Antibody mutations at the surface of a Streptomyces acyl carrier protein

The target is an acyl carrier protein from Streptomyces: MTDTTTALDAALVPDVIGKLVHCLAPAKRDITPTTRFISDLAYHSLAMAELGYIVEDLFELDALPYEQTMGLETVQDIVELIQKHLEAGEGTMPTAEQVQMALAPHGGDWPLAG

The starting antibody Fv, with heavy (H:) and light (L:) chains each numbered sequentially: VH: EVQLQQSGVELVRAGSSVKMSCKASGYTFGVYFDNWVKQRPGQGLEWIGYNINLRSGAAYNEKFKGKTTLTVDKSSSTAYMQLRSLTSEDSAVYFCARLVYLPGNGLKAYWGQGTTLTVSS VL: DIQMTQIPSSLSASLGDRVSISCRASQDIYDALNWYQQKPDGTIKLLIYFADNLESGVPSRFSGSGSGTDYSLTISNLEQEDIATYFCQQVLDLTFTFGGGTKLEIK

The predicted pose of the binder on its target:
Amino acid sequence: MTDTTTALDAALVPDVIGKLVHCLAPAKRDITPTTRFISDLAYHSLAMAELGYIVEDLFELDALPYEQTMGLETVQDIVELIQKHLEAGEGTMPTAEQVQMALAPHGGDWPLAG
Amino acid sequence: EVQLQQSGVELVRAGSSVKMSCKASGYTFGVYFDNWVKQRPGQGLEWIGYNINLRSGAAYNEKFKGKTTLTVDKSSSTAYMQLRSLTSEDSAVYFCARLVYLPGNGLKAYWGQGTTLTVSS
Amino acid sequence: DIQMTQIPSSLSASLGDRVSISCRASQDIYDALNWYQQKPDGTIKLLIYFADNLESGVPSRFSGSGSGTDYSLTISNLEQEDIATYFCQQVLDLTFTFGGGTKLEIK
Repeated sequence: MTDTTTALDAALVPDVIGKLVHCLAPAKRDITPTTRFISDLAYHSLAMAELGYIVEDLFELDALPYEQTMGLETVQDIVELIQKHLEAGEGTMPTAEQVQMALAPHGGDWPLAG
Repeated sequence: EVQLQQSGVELVRAGSSVKMSCKASGYTFGVYFDNWVKQRPGQGLEWIGYNINLRSGAAYNEKFKGKTTLTVDKSSSTAYMQLRSLTSEDSAVYFCARLVYLPGNGLKAYWGQGTTLTVSS
Repeated sequence: DIQMTQIPSSLSASLGDRVSISCRASQDIYDALNWYQQKPDGTIKLLIYFADNLESGVPSRFSGSGSGTDYSLTISNLEQEDIATYFCQQVLDLTFTFGGGTKLEIK
């Protein structure tokens, strides 16, 4: 049984973000770093706000100003934002259990067993 | 079922401020947006801004940033809108509306009854 | 700001008629459009969310259609209770712009 109480490796930020973005997207498609929130995934402002909240809660980050979130065009933009905060000692990586709990309401899954 | 009850009619002098309220009864699960909307007599609807239950601060229509302050008291389930430096242009009905976004399950909207503001000189 | 142009501004029709109201966005809004009804007493309710999804409790004679920049609300078999002003609203970006409204009267 994989230990689900240990924080995930920071190298997994892209994978965690990719699954969240996919699960919450109004239009589903495969996620790449260059995938655009609006033109590729049809994210409207309500969906972006929910994504922002879930990401901030999961990584234990303070709420970002709306101006910063409105400048996020691609999946990579969020990944880099989260990585920058973590490198500055702000926020924490989630555990596998925390990621699964965030994904489950939206039909997503994070492997808990290996 | 959520119901929004707004505070009563306001008659105020130009140059003053007013603070109106929007009290929610009933529980709302999930992410919701408490919006404020302006309607001048015989005119359409104009979005002012919102608070989100899960974030601090408010998002504003740029036109209203210097005019309004939107706050929420979570313990009483009441949203507030303060309008300052009132002029006759602020005379309108002001609505609150709670939008509940449920990814996969759609959107719900609950509207208050409106608060009429009349600004006298 | 995303501009929302709503046509017509007023409309007069007979009971039983089928009418359509147009809402055009200044850019693609990816179906992020709601329709609202405001009754003569001032009360407002949501009819249709995200272009074509009928809100629960709303009669099936109401329907939404469209995509991209062009959207429509259709009311079939008009009833006396349909006397109202109808508004579209885009929710793609944080300006949440409403259309100018369409006042519907029954002859």

None of these binders has been made or tested, and all structures and binding effects are computed predictions.

1. With H:L54K/L:A32R, predicted binding is sharply reduced. Originally H:L54 lies against Y53 and L:A32 against H44 (unprefixed residues are the target's). The candidate cannot be placed reliably, so its contacts are unknown. Long, charged side chains may fit poorly against these rings. The starting design remains the current lead.

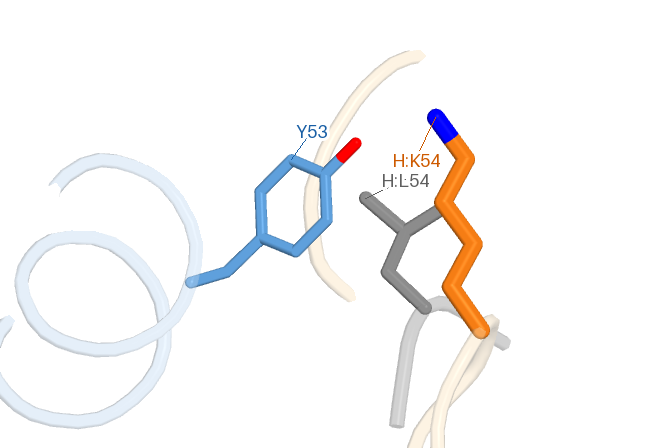
H:L54K beside Y53, overlaid on the earlier pose, with the old side chain gray, the new one orange and target residues blue. Only one of the repeated predictions is pictured each time, with dashes for its possible hydrogen bonds; the text goes by what most predictions agree on, which may be fewer bonds.

2. H:I52F/H:R55Q/L:Y30F scores below the current lead. H:I52 and H:R55 both touched Y66, with the arginine also forming a salt bridge to E56 and a hydrogen bond to the L64 backbone. The antibody now sits differently: H:F52 meets M48, H:Q55 only grazes the target, and L:F30 loses the tyrosine's contacts with I38, S39 and A42. This rearrangement obscures each mutation's role.

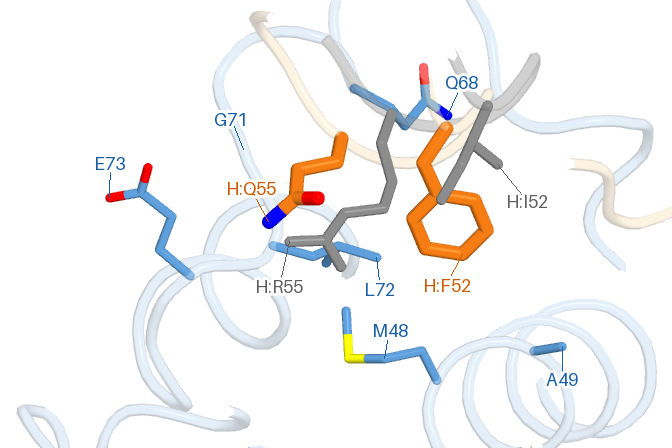
H:R55Q and H:I52F near M48, A49, G71 and L72, with the old binder overlaid on the new pose.

3. H:P103M/H:L107F is predicted to bind far more weakly. In the current lead, H:P103 rests against L24 and E50, and H:L107 against L46. No dependable pose emerges. Replacing proline may loosen the CDR-H3 loop, and phenylalanine may crowd L46.

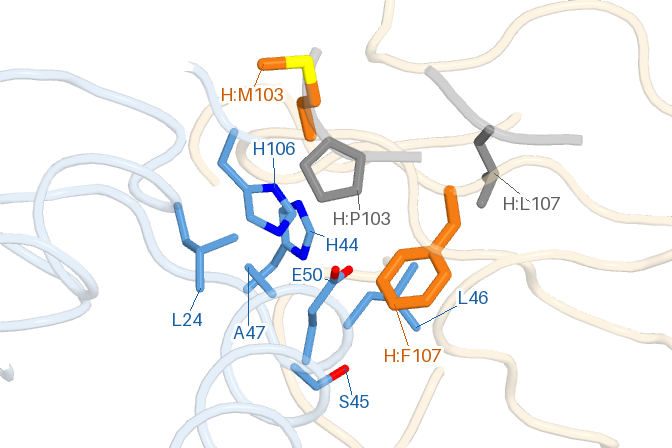
H:P103M and H:L107F near L24, L46 and E50, overlaid on the earlier pose.

4. H:P103M/L:F50Q scores far below the current lead, again without a trustworthy pose. Glutamine replaces a ring that covered H44 and L46. The H:P103M shared with candidate 3 casts suspicion on losing the proline, although that mutation is never tried alone.

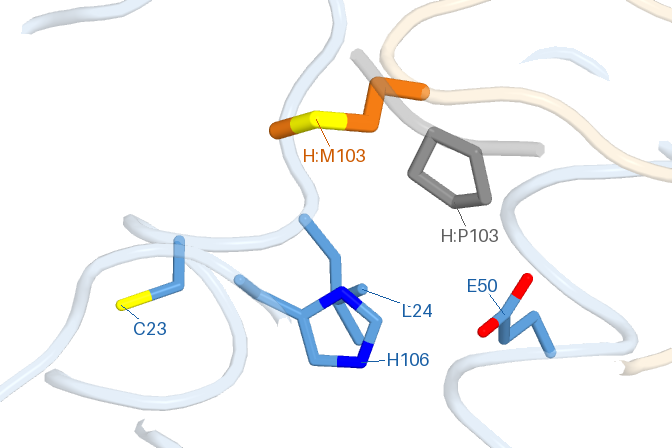
H:P103M near C23, L24, E50 and H106, overlaid on the earlier pose.

5. For H:F33Y/H:Y101K, predicted binding is greatly reduced. H:F33 touched L46 and A49, while H:Y101 spanned H44, L46 and A47. Both mutations bring polar groups toward a largely nonpolar helical patch, but the new pose is too uncertain to show whether either is at fault.

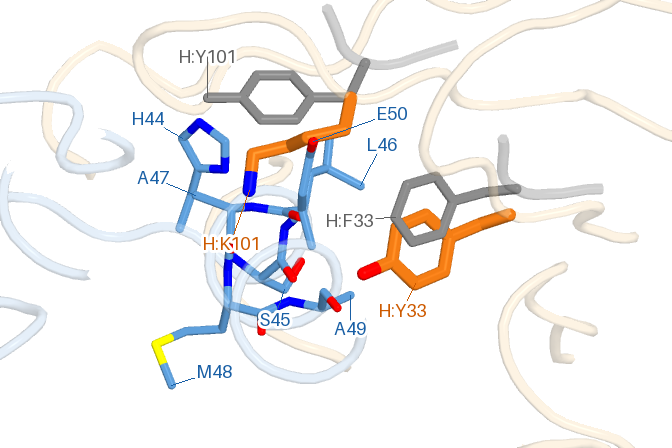
H:Y101K and H:F33Y around H44, L46, A47 and A49, overlaid on the earlier pose.

6. H:Y101D/L:Y30N is predicted to bind much more weakly, and its placement is unresolved. Two broad rings, one over H44, L46 and A47 and the other over I38, S39 and A42, become short polar groups. Aspartate could also be repelled by nearby E50.

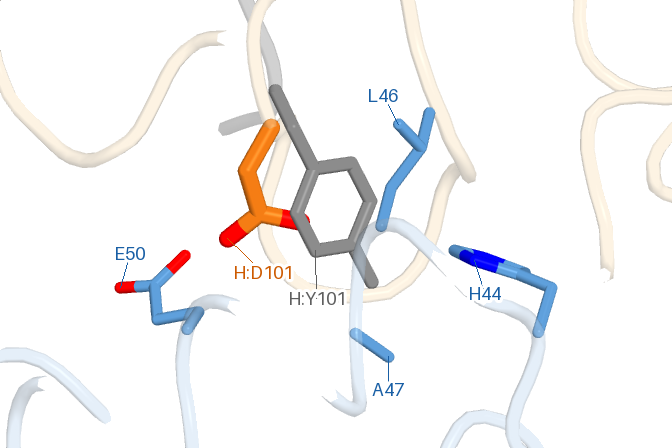
H:Y101D near H44, L46, A47 and E50, overlaid on the earlier pose.

7. With H:L54H/L:L92Q/L:L94I, predicted binding is improved. H:H54 keeps the leucine's contact with Y53. L:Q92 gives up I38 but hydrogen-bonds to the Y43 backbone, retaining its H44 contact and backbone pairing with S45. L:I94 adds Y66 to its M70 contact, and the backbones at both L:92 and L:94 gain hydrogen bonds to S45. Elsewhere, H:Y50 bonds to Y66, and L:V91 reaches L46 as L:F50 leaves it. The richer polar network plausibly helps, though no mutation is isolated. All three carry forward in the new current lead.

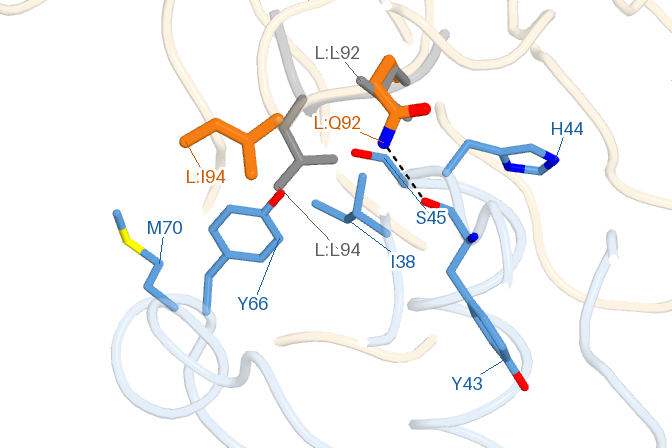
L:L92Q and L:L94I with I38, Y43, H44, S45, Y66 and M70.

8. H:Y50W/H:R55M/L:Q92Y scores well below the current lead, a large drop. H:W50 trades the Y66 hydrogen bond for packing against Y66 and M70. H:M55 spreads over G52, Y66, T69 and M70 but cannot pair with E56. L:Y92 reaches I38 and loses the bond to Y43. The added nonpolar contact apparently does not repay these polar losses.

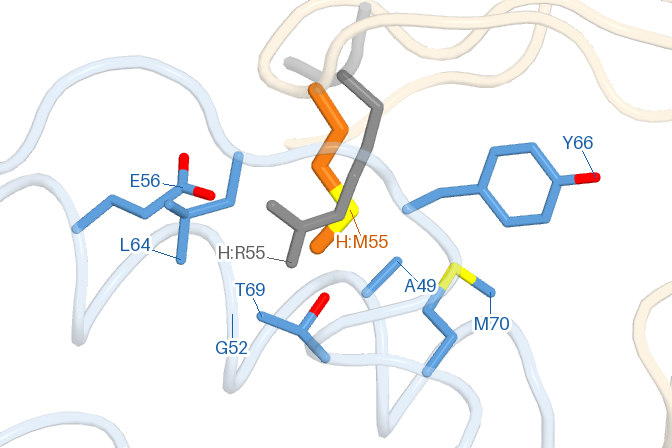
H:R55M among G52, E56, Y66, T69 and M70.

9. H:R55K/L:F50W/L:I94L is predicted to bind more weakly. Lysine preserves the E56 salt bridge and bonds to the L64 backbone, and L:W50 still touches H44. L:L94 keeps M70 but loses Y66 and its backbone bond to S45, and the bond from H:Y50 to Y66 also disappears. Keeping the charge pair is thus no guarantee, and the branching at L:94 may matter here.

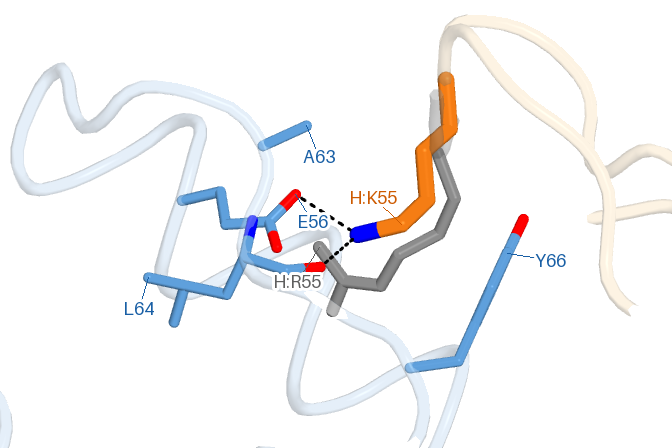
H:R55K near E56, A63, L64 and Y66, with the old binder overlaid on the new pose.

10. Predicted binding is reduced for H:R55A/L:Y30I/L:D93T. Alanine still touches Y66 but forfeits the salt bridge, and H:Y50 loses its bond to Y66. L:I30 retains I38 and A42 without S39. L:T93 keeps the aspartate's bond to S45, which comes from the backbone, so the other two mutations seem likelier causes.

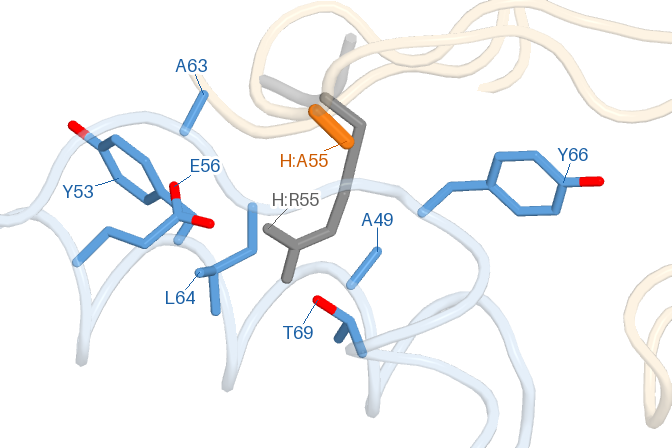
H:R55A near Y53, E56, L64 and Y66.

11. H:V31E/H:Y101W/L:Y30T scores far below the current lead. H:V31 lay against A49, E50 and Y53, whereas the glutamate touches L46 instead, perhaps repelled by E50. H:W101 hydrogen-bonds to H44 and keeps L46 but leaves A47 and E50. L:T30 makes no lasting contact, suggesting it is too short to cover the tyrosine's patch.

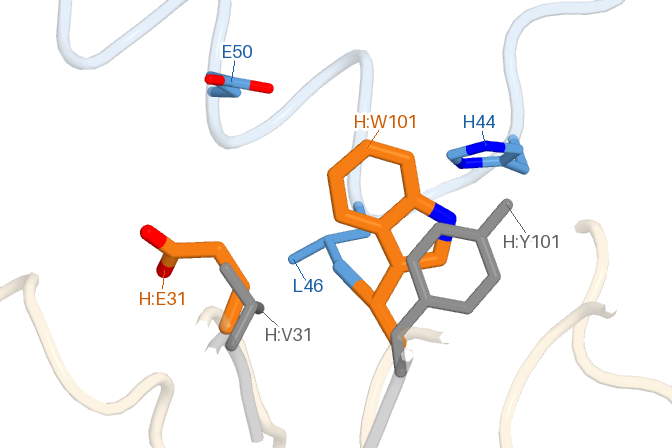
H:Y101W and H:V31E near H44, L46 and E50, with the old binder overlaid on the new pose.

12. With H:Y50D/L:V91G, predicted binding is steeply reduced. H:D50 no longer reaches Y66. L:G91 loses the valine's L46 contact and backbone pairing with S45, though its backbone still bonds to that serine. L:Q92, L:D93 and L:I94 each lose a backbone bond to S45 too. Glycine's flexibility may unsettle the whole CDR-L3 loop.

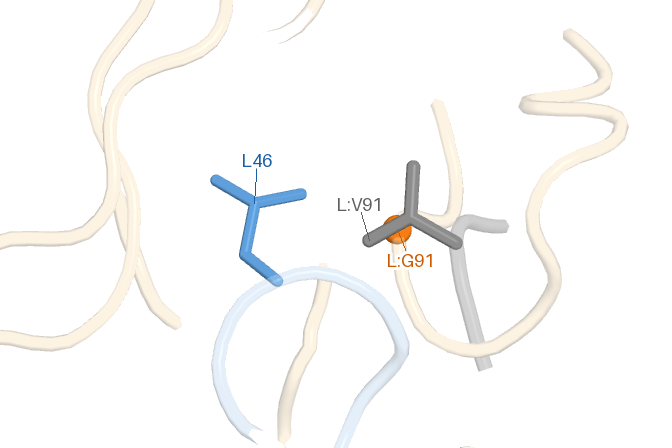
L:V91G beside L46.

13. H:R55F/L:Y30R/L:F96L is predicted to bind far more weakly. The mutations remove the charge facing E56, the ring beside I38 and the ring against S45 and L46. With no reliable pose, their effects cannot be separated.

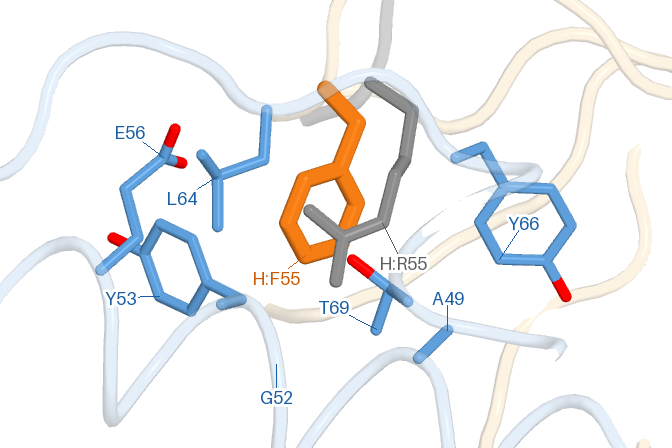
H:R55F near Y53, E56, L64 and Y66.

14. H:S56M/H:Y101W/L:F96N scores below the current lead. Position H:56 remains peripheral, and H:W101 keeps H44, L46 and A47 but loses E50. L:N96 only brushes S45 and abandons L46, while L:Q92 and L:D93 each lose a backbone bond to S45. A large side chain at L:96 may help support this region.

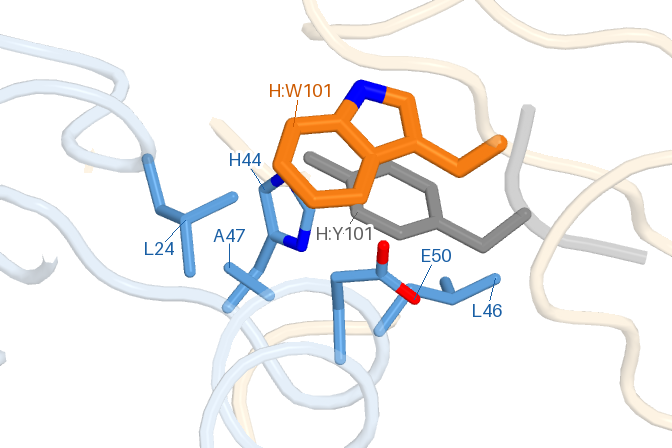
H:Y101W near L24, H44, L46, A47 and E50.

15. H:G106E/L:F96W is predicted to bind more tightly. L:W96 keeps the phenylalanine's L46 contact and adds a hydrogen bond to S45, as an indole can with its NH. Neither glycine nor glutamate at H:106 steadily touches the target, but neighboring H:N105 gains P26 and a bond to H44, and H:P103 reaches P105. The bond from H:Y50 to Y66 and some A49 contacts are lost. Tryptophan offers the more direct explanation, although glutamate might reshape CDR-H3. Both mutations join the current lead.

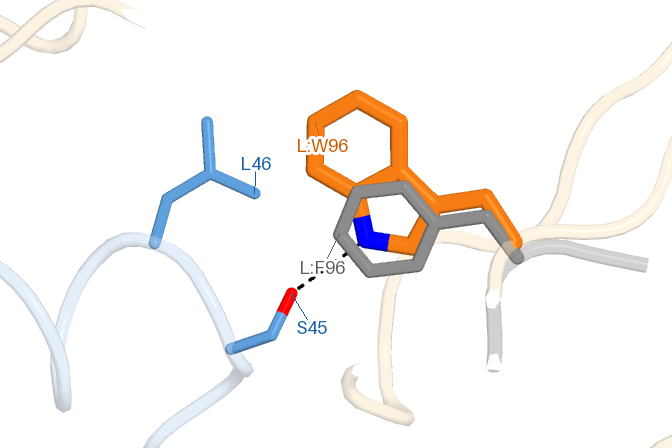
L:F96W beside S45 and L46.

16. With H:H54G/H:R55Y/H:Y101K, predicted binding is essentially unchanged. Glycine gives up most of the Y53 contact. H:Y55 loses the bonds to E56 and L64, but lies against A49, G52, Y53, Y66 and T69 and hydrogen-bonds to the A49 and Y53 backbones. H:K101 keeps H44 and L46 and forms a salt bridge with E50. Gains appear to offset losses, so neither H:R55 nor H:Y101 is indispensable, and H:Y101K alone may not explain candidate 5. The current lead stays.

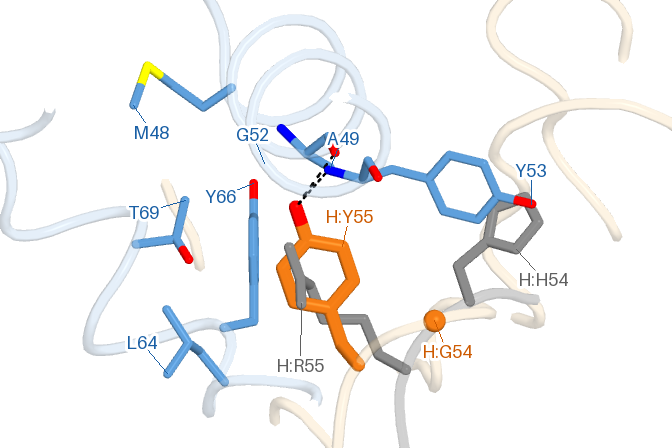
H:R55Y and H:H54G near A49, G52, Y53, Y66 and T69.

The best design overall is candidate 15, carrying H:L54H/H:G106E/L:L92Q/L:L94I/L:F96W. It has a confidently modelled interface and is predicted to bind far more tightly than the start.

Its sequence is: VH: EVQLQQSGVELVRAGSSVKMSCKASGYTFGVYFDNWVKQRPGQGLEWIGYNINHRSGAAYNEKFKGKTTLTVDKSSSTAYMQLRSLTSEDSAVYFCARLVYLPGNELKAYWGQGTTLTVSS VL: DIQMTQIPSSLSASLGDRVSISCRASQDIYDALNWYQQKPDGTIKLLIYFADNLESGVPSRFSGSGSGTDYSLTISNLEQEDIATYFCQQVQDITWTFGGGTKLEIK

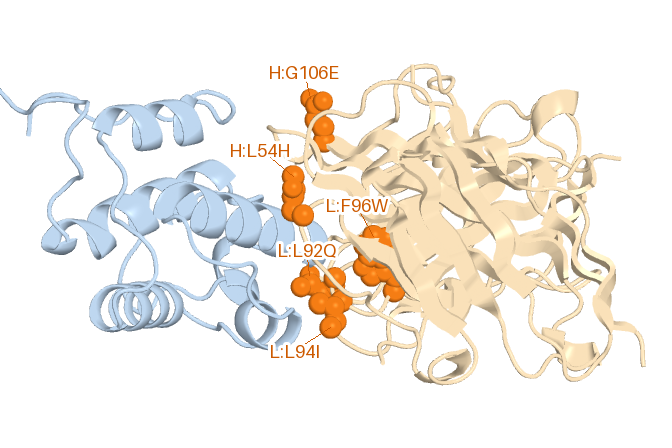
The final complex, with the target pale blue, the binder pale orange and side chains that differ from the start as orange spheres.

The predictions favor a binder that surrounds H44, S45 and L46 with both hydrogen bonds and close packing. The backbone from L:91 to L:93 engages S45, with valine at L:91 against L46, glutamine at L:92 bonding to the Y43 backbone, and tryptophan at L:96 serving both S45 and L46. H:F33, H:Y101 and L:F50 supply rings around this center, while small L:A32 and polar H:N105 meet H44.

Toward the edges, they favor tyrosine at L:30 over I38, S39 and A42, valine at H:31 beside E50, proline at H:103, and histidine at H:54 against Y53. H:55 appears to want a large side chain that makes polar bonds: arginine reaching E56 and L64, or tyrosine in the company of H:G54 and H:K101.

The predictions argue against acidic residues facing E50, glycine at L:91, smaller side chains at L:30 or L:96, and trading polar bonds for nonpolar bulk. Because every candidate combines mutations, these preferences for individual positions remain inferences.